User: What surface of the target does this binder cover?

Model: It covers a mostly helical patch, where nonpolar and aromatic side chains lie among charged and polar ones, along with an adjoining loop. The target is a sigma factor-like helix-turn-helix DNA-binding protein from Catenibacterium, possibly just one domain of it.

User: Here is the target: MTTDEVREYLKSYKIYKDRIEYIDNKVLNVHSIQYNKVIGRTSEPKSQNDYIMMKEECKKEMENIRNTINRVTTLKYRMALYYRYVDGLTEYDIADIMGMALRTIQRYEYKGIEELANILE

And here is the starting binder, a 69-residue minibinder: MTEEEKREDIKTLRKRAAQLDAQIDYLLQALLNNPDLSEEKRKAIDKQAKILFKAYRETMQEIKELEAQ

Co-folded model of the target and the binder:
């Protein structure tokens, strides 16, 4: 894979996480689902079991991304990628936690992505 | 300080650095393998990681200073 393709793959973690949050809100809005059925203006509403299965698919993809990050052999690169793409911290926050300059954190992220690009097909 | 004493001090410090590295890796594995941790627990792990990273850097600096003697 290219480094750009790896970066987009890692960014998808947040997309799956946001999708789970949307599904949780949808499940909590039972009255909204009933209202749509009464009006009959929407496609067939998804069942609670459908939402549970969609969440499990998102969780599986997120697990795959975490496992991919775990394949980075250098601890400091792996930690920077975890904080950036799984925890969603800013580079400034990561620099504070790891006690490194901002430029160093950016280098760690790049090096971690480069290691993954060489490993992933 | 004798050369032998310096060598033993460096050996001890390298062992401590390896233990700190393993502790940091353990925290990262806990984060990666437990995505459902509460925000409070995640922040506590981040605080511990910050302490360990600082201790690791200080240990490595001590080694560097001894090697430069």
């Amino acid at each position: 894979m290219t480094t750009d393709e790896v970066r987009e793959y890692l960014k998808s973690y947040k997309i799956y996480k946001d999708r789970i949050e949307y599904i949780d809100n949808k499940v909590l809005n039972v009255h909204s689902i009933q209202y749509n059925k009464v009006i009959g203006r929407t496609s067939e509403p998804k069942s609670q079991n459908d939402y549970i299965m969609m969440k499990e698919e998102c969780k599986k993809e997120m697990e795959n991304i975490r496992n991919t990050i775990n394949r980075v052999t250098t601890l400091k690169y792996r930690m920077a990628l975890y904080y950036r793409y799984v925890d969603g911290l800013t580079e400034y926050d990561i620099a504070d936690i790891m006690g490194m300059a901002l430029r160093t954190i950016q280098r760690y992220e790049y090096k971690g992505i480069e290691e993954l690009a060489n490993i992933l097909e | 300080m004798t050369e032998e004493e310096k060598r033993e001090d460096i050996k001890t410090l390298r062992k401590r650095a390896a233990q700190l590295d393993a502790q940091i890796d353990y925290l990262l594995q806990a984060l990666l393998n437990n995505p459902d941790l509460s925000e409070e627990k995640r922040k506590a792990i981040d605080k511990q990681a910050k302490i360990l990273f600082k201790a690791y850097r200080e240990t490595m600096q001590e080694i560097k200073e001894l090697e430069a003697q």

How are edits judged?

Model: Each design is compared with the baseline, the best design so far. Every structure and outcome here is computed, and none is measured in a lab.

User: The first edit is glutamine 29 to phenylalanine, in the binder's first helix. Gln29 hydrogen-bonds to target Asn70. Can you tell me whether affinity improves?

Model: No, predicted affinity drops sharply, and the binder has no reliable placement. A phenyl ring cannot replace the amide's hydrogen bond, which may explain the loss.

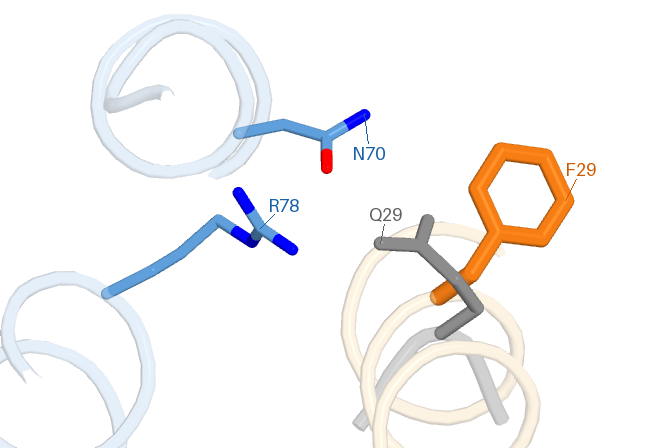
Glutamine 29 to phenylalanine near target Asn70 and Arg78, with the old side chain gray, the new one orange and target residues blue. Only one of the repeated predictions is pictured each time, with dashes for its possible hydrogen bonds; a bond that most other predictions lack is treated as absent in the text.

User: Leucine 32 to phenylalanine. Leu32, late in the first helix, rests against target Arg66, Asn70 and Tyr82 and has a backbone hydrogen bond with Arg66. Is binding up, down or flat?

Model: Far down, in the prediction, with no trustworthy pose. The rigid ring is probably too bulky for the space leucine fills.

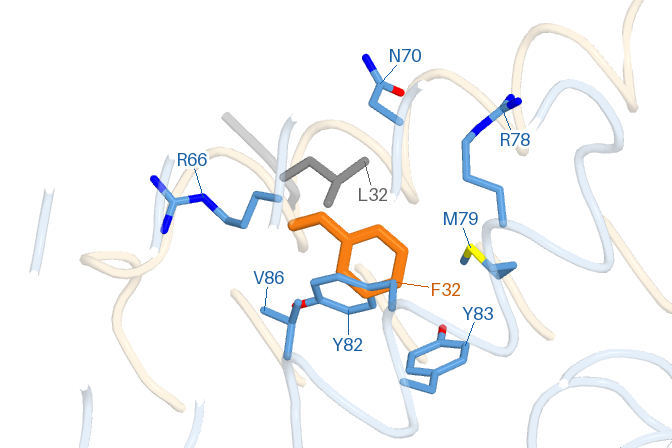
Leucine 32 to phenylalanine, overlaid on the earlier pose, with target Arg66, Asn70 and Tyr82.

User: Arg57, in the binder's second helix, hydrogen-bonds to the backbone of target Met98 and lies against Gly99 and Met100. In which direction does arginine 57 to leucine push binding?

Model: Steeply downward, as modelled, and the docking becomes uncertain. Leucine likely lacks the reach and the hydrogen-bond donors to hold that stretch of backbone.

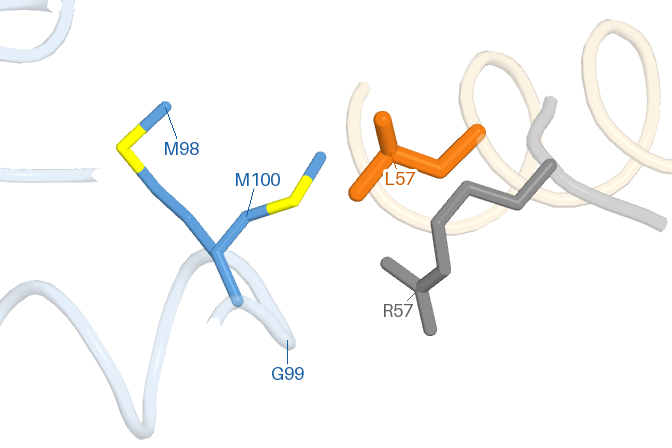
Arginine 57 to leucine, with target Met98, Gly99 and Met100.

User: Arg42, early in the second helix, forms a salt bridge with target Asp87. Does arginine 42 to glutamate strengthen the binder's hold?

Model: No, binding is predicted to be much weaker, and no dependable pose emerges. Reversing the charge presumably turns attraction to Asp87 into repulsion.

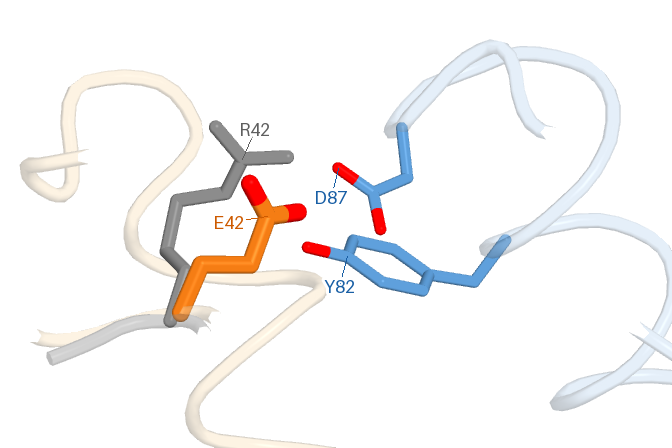
Arginine 42 to glutamate, overlaid on the earlier pose, with target Tyr82 and Asp87.

User: Back at Leu32, against target Arg66, Asn70 and Tyr82, does leucine 32 to valine improve affinity?

Model: No, computed affinity falls a long way, and the binder's position is unresolved. Valine is shorter and less suited to a helix. With phenylalanine also losing, this site seems to need a particular shape as well as nonpolar character.

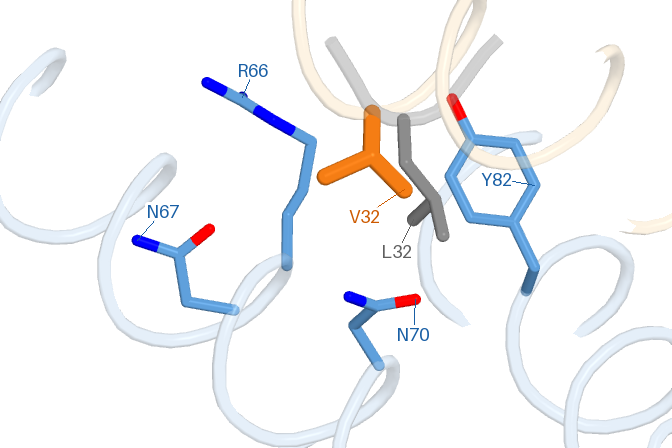
Leucine 32 to valine, with target Arg66, Asn70 and Tyr82.

User: Phe53, in the second helix, touches target Met79 and Met98. Up, down or flat after phenylalanine 53 to isoleucine?

Model: Down, by the prediction. Ile53 keeps target Met79 and gains Tyr83 and Ile97, but loses Met98. Other contacts shift too: binder Asn33 gains a hydrogen bond to target Asn70, while those to target Arg66 and Tyr83 disappear. The shorter, branched side chain may seat the binder differently.

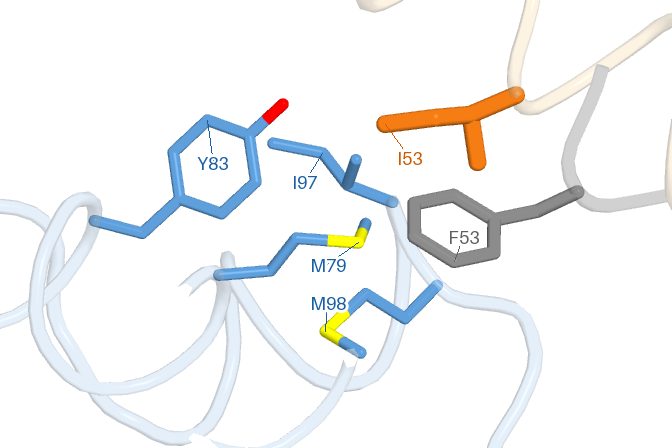
Phenylalanine 53 to isoleucine, with target Met79, Tyr83, Ile97 and Met98.

User: Leu28, in the first helix, nestles against target Arg78, Met79 and Tyr82. Which way does leucine 28 to glutamine push binding?

Model: Strongly downward in the model, which cannot place the binder reliably. Burying a polar amide against this largely nonpolar surface is probably costly.

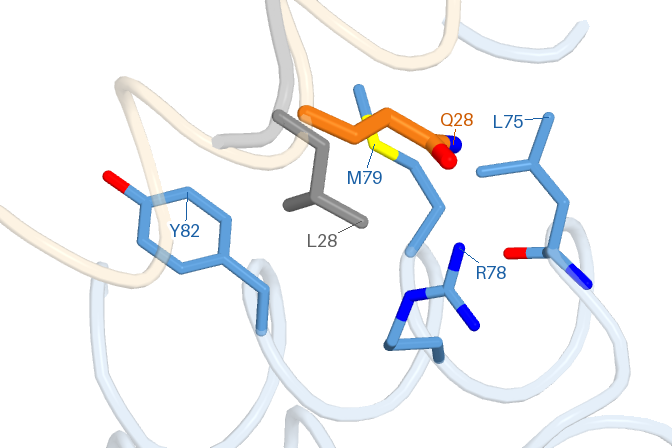
Leucine 28 to glutamine, overlaid on the earlier pose, with target Arg78, Met79 and Tyr82.

User: Does phenylalanine 53 to methionine, at the contact with target Met79 and Met98, strengthen the hold?

Model: Yes, predicted binding is much stronger, and this design becomes the baseline. Met53 keeps both methionine contacts, while binder Ile24 now reaches target Met79 and binder Leu32 reaches target Arg78. A long, flexible, nonpolar side chain may let the helices settle more snugly than the ring or isoleucine does.

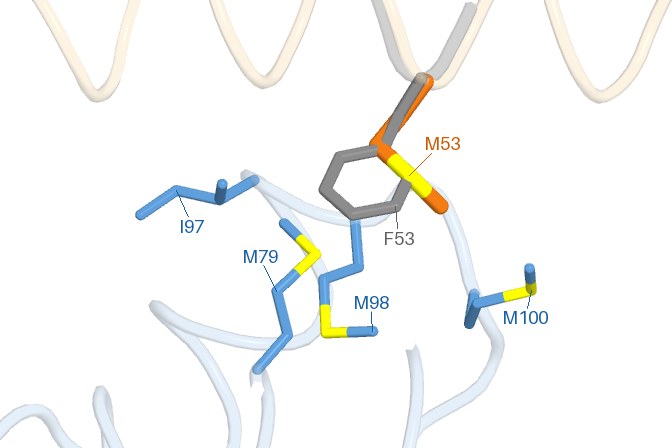
Phenylalanine 53 to methionine, with target Met79, Ile97, Met98 and Met100.

User: This design pairs isoleucine 24 to methionine with arginine 57 to lysine. Ile24, in the first helix, touches target Leu75 and Met79. Arg57 now hydrogen-bonds to the backbone of target Met98 and Gly99, and touches Gly99 and Met100. Does affinity improve?

Model: No, expected affinity drops heavily. Met24 keeps only target Leu75, and Lys57 keeps only Gly99, including the hydrogen bond. Binder Tyr56 gains target Lys76, but binder Asp46 loses target Ile97. Both edited positions shed contacts, so either could be responsible.

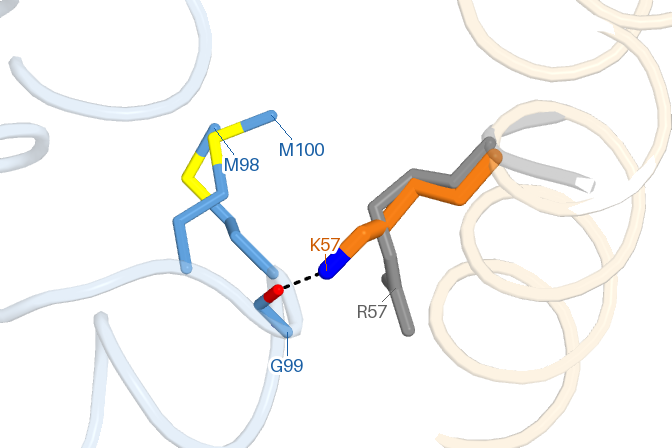
Arginine 57 to lysine, with target Met98, Gly99 and Met100.

User: Now leucine 32 to lysine with aspartate 46 to asparagine. Leu32 touches target Arg66, Asn70, Arg78 and Tyr82. Asp46, in the second helix, hydrogen-bonds to target Tyr83, touches Ile97 and sits near the like-charged Asp87. Up, down or flat?

Model: Far down, as computed, without a credible pose. Lysine between the target's arginines is a plausible cause, given how sensitive position 32 is, but the effect of Asn46 cannot be separated.

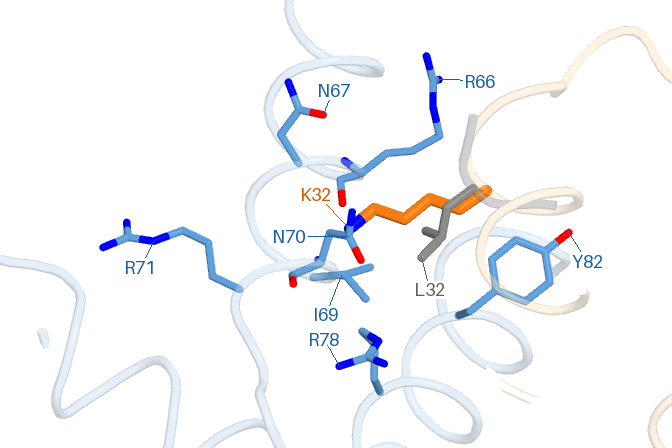
Leucine 32 to lysine, overlaid on the earlier pose, with target Arg66, Asn70, Arg78 and Tyr82.

User: Asp25, in the first helix, touches target Leu75 and forms a salt bridge with Arg78, while binder Arg42 pairs with target Asp87. Where does aspartate 25 to asparagine, with arginine 42 to lysine, push binding?

Model: Upward, the prediction says, and both edits enter the baseline. Asn25 still touches target Leu75 and now hydrogen-bonds to Arg78, and Lys42 keeps the salt bridge with target Asp87. A neutral amide may sit more comfortably beside leucine, but the contacts change little and neither edit can be credited alone.

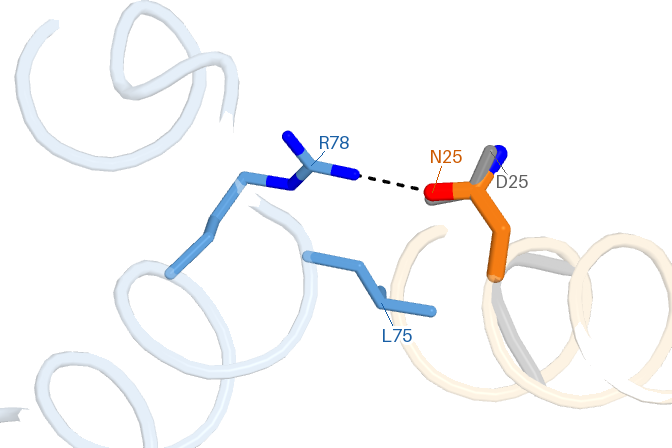
Aspartate 25 to asparagine, with target Leu75 and Arg78.

User: Asp46 lies against target Tyr83 and Ile97, close to Asp87. Does aspartate 46 to threonine strengthen the hold?

Model: Yes, modelled binding strengthens, giving a new baseline. Thr46 keeps the hydrogen bond to target Tyr83 and the contacts with Tyr83 and Ile97. Losing the negative charge likely eases repulsion from target Asp87, although binder Glu39 now comes near that residue.

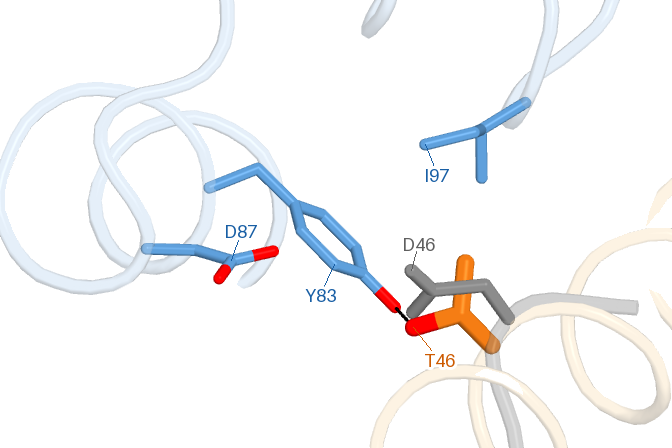
Aspartate 46 to threonine, with target Tyr83, Asp87 and Ile97.

User: Take leucine 32 to glutamate with threonine 46 to valine. Leu32 lies among target Arg66, Asn70, Arg78 and Tyr82, and Thr46 hydrogen-bonds to target Tyr83 and touches Ile97. Is affinity better?

Model: No, predicted affinity is far lower, and the pose is uncertain. Glutamate may be costly to bury even near arginines, and valine lacks the hydroxyl for the hydrogen bond. Either or both could matter.

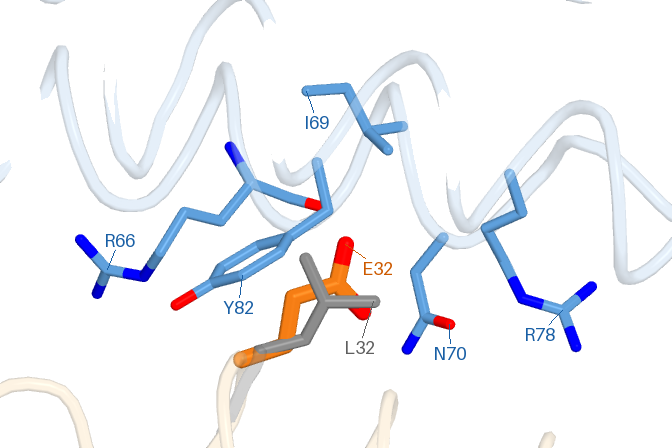
Leucine 32 to glutamate, overlaid on the earlier pose, with target Arg66, Asn70, Arg78 and Tyr82.

User: Consider aspartate 21 to serine with leucine 32 to phenylalanine. Asp21, in the first helix, only grazes target Leu75, and Leu32 has the same neighbors as before. Up, down or flat?

Model: Sharply down in the prediction, with no settled placement. Phe32 alone did the same to the starting binder, so it is the likelier cause, and little can be said about Ser21.

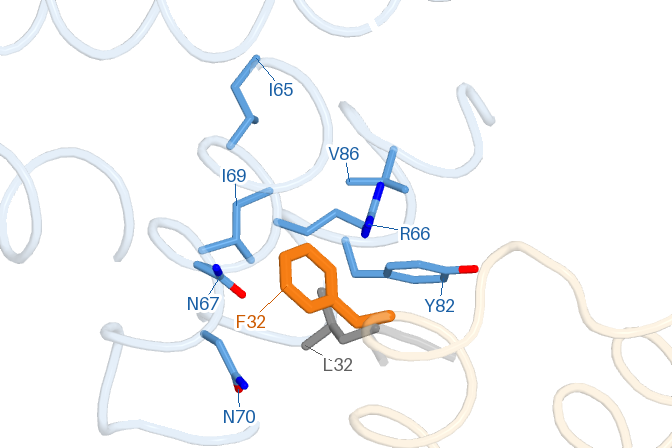
Leucine 32 to phenylalanine, overlaid on the earlier pose, with target Arg66, Ile69, Asn70 and Tyr82.

User: Met53 rests against target Met79 and Met98. In which direction does methionine 53 to arginine push binding?

Model: Far downward, as computed, and no convincing complex forms. Arginine is also long and flexible, but its charge probably suits these nonpolar neighbors poorly.

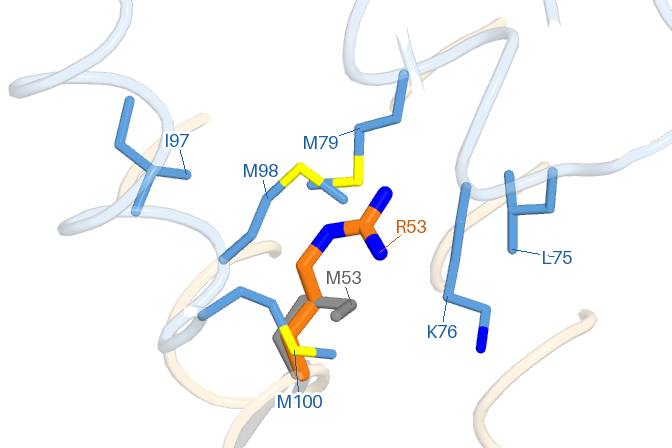
Methionine 53 to arginine, overlaid on the earlier pose, with target Met79, Ile97, Met98 and Met100.

User: Leu31, in the first helix, touches target Tyr82 and Tyr83. Ala49, in the second, just brushes target Met79 and Tyr83. Does leucine 31 to alanine, with alanine 49 to leucine, strengthen the hold?

Model: No, binding is expected to weaken. Leu49 makes fuller contact with target Met79 and Tyr83, but Ala31 keeps only Tyr82. Among other shifts, binder Ile24 loses target Met79, and binder Leu32 trades target Asn70 for Ile69. Moving bulk between the helices may disturb the fit, though neither edit is isolated.

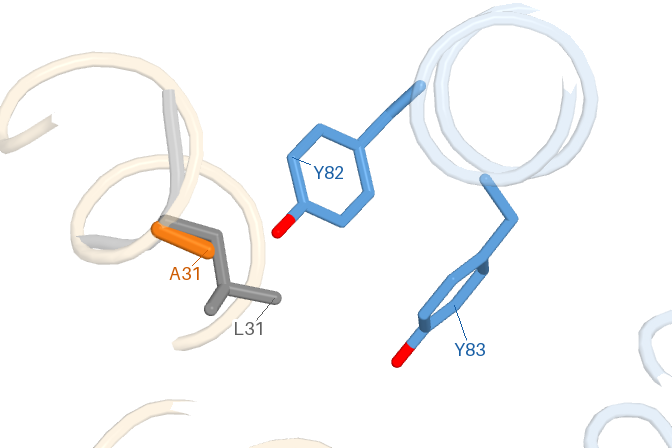
Leucine 31 to alanine, with target Tyr82 and Tyr83.

User: Which design is best overall?

Model: The one carrying phenylalanine 53 to methionine, aspartate 25 to asparagine, arginine 42 to lysine and aspartate 46 to threonine. It is predicted to bind far better than the starting binder, with a confidently modelled interface.

Its sequence is: MTEEEKREDIKTLRKRAAQLDAQINYLLQALLNNPDLSEEKKKAITKQAKILMKAYRETMQEIKELEAQ

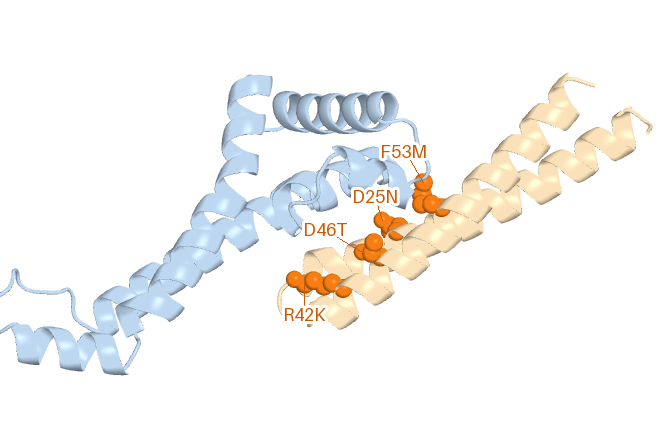
The whole final complex, with the target pale blue, the binder pale orange and side chains that differ from the start as orange spheres.

User: What does this target want from a binder?

Model: The predictions favor a closely fitted nonpolar core. That means leucine at binder position 28 against target Arg78, Met79 and Tyr82, leucine at 32 beside target Arg66, Asn70 and Tyr82, and methionine at 53 against target Met79 and Met98. Binder Ile24 and Leu31 extend that core, though they change only in paired edits.

Around it, they favor hydrogen-bonding side chains: glutamine at 29 for target Asn70, threonine at 46 for target Tyr83, and arginine at 57 for the target backbone around Gly99. Asparagine at 25 and lysine at 42 are favored as a pair.

They disfavor negative charge at 42 or 46 near target Asp87, polar or charged side chains in the core, nonpolar replacements at 29 or 57, and either a ring or a shorter side chain at 32.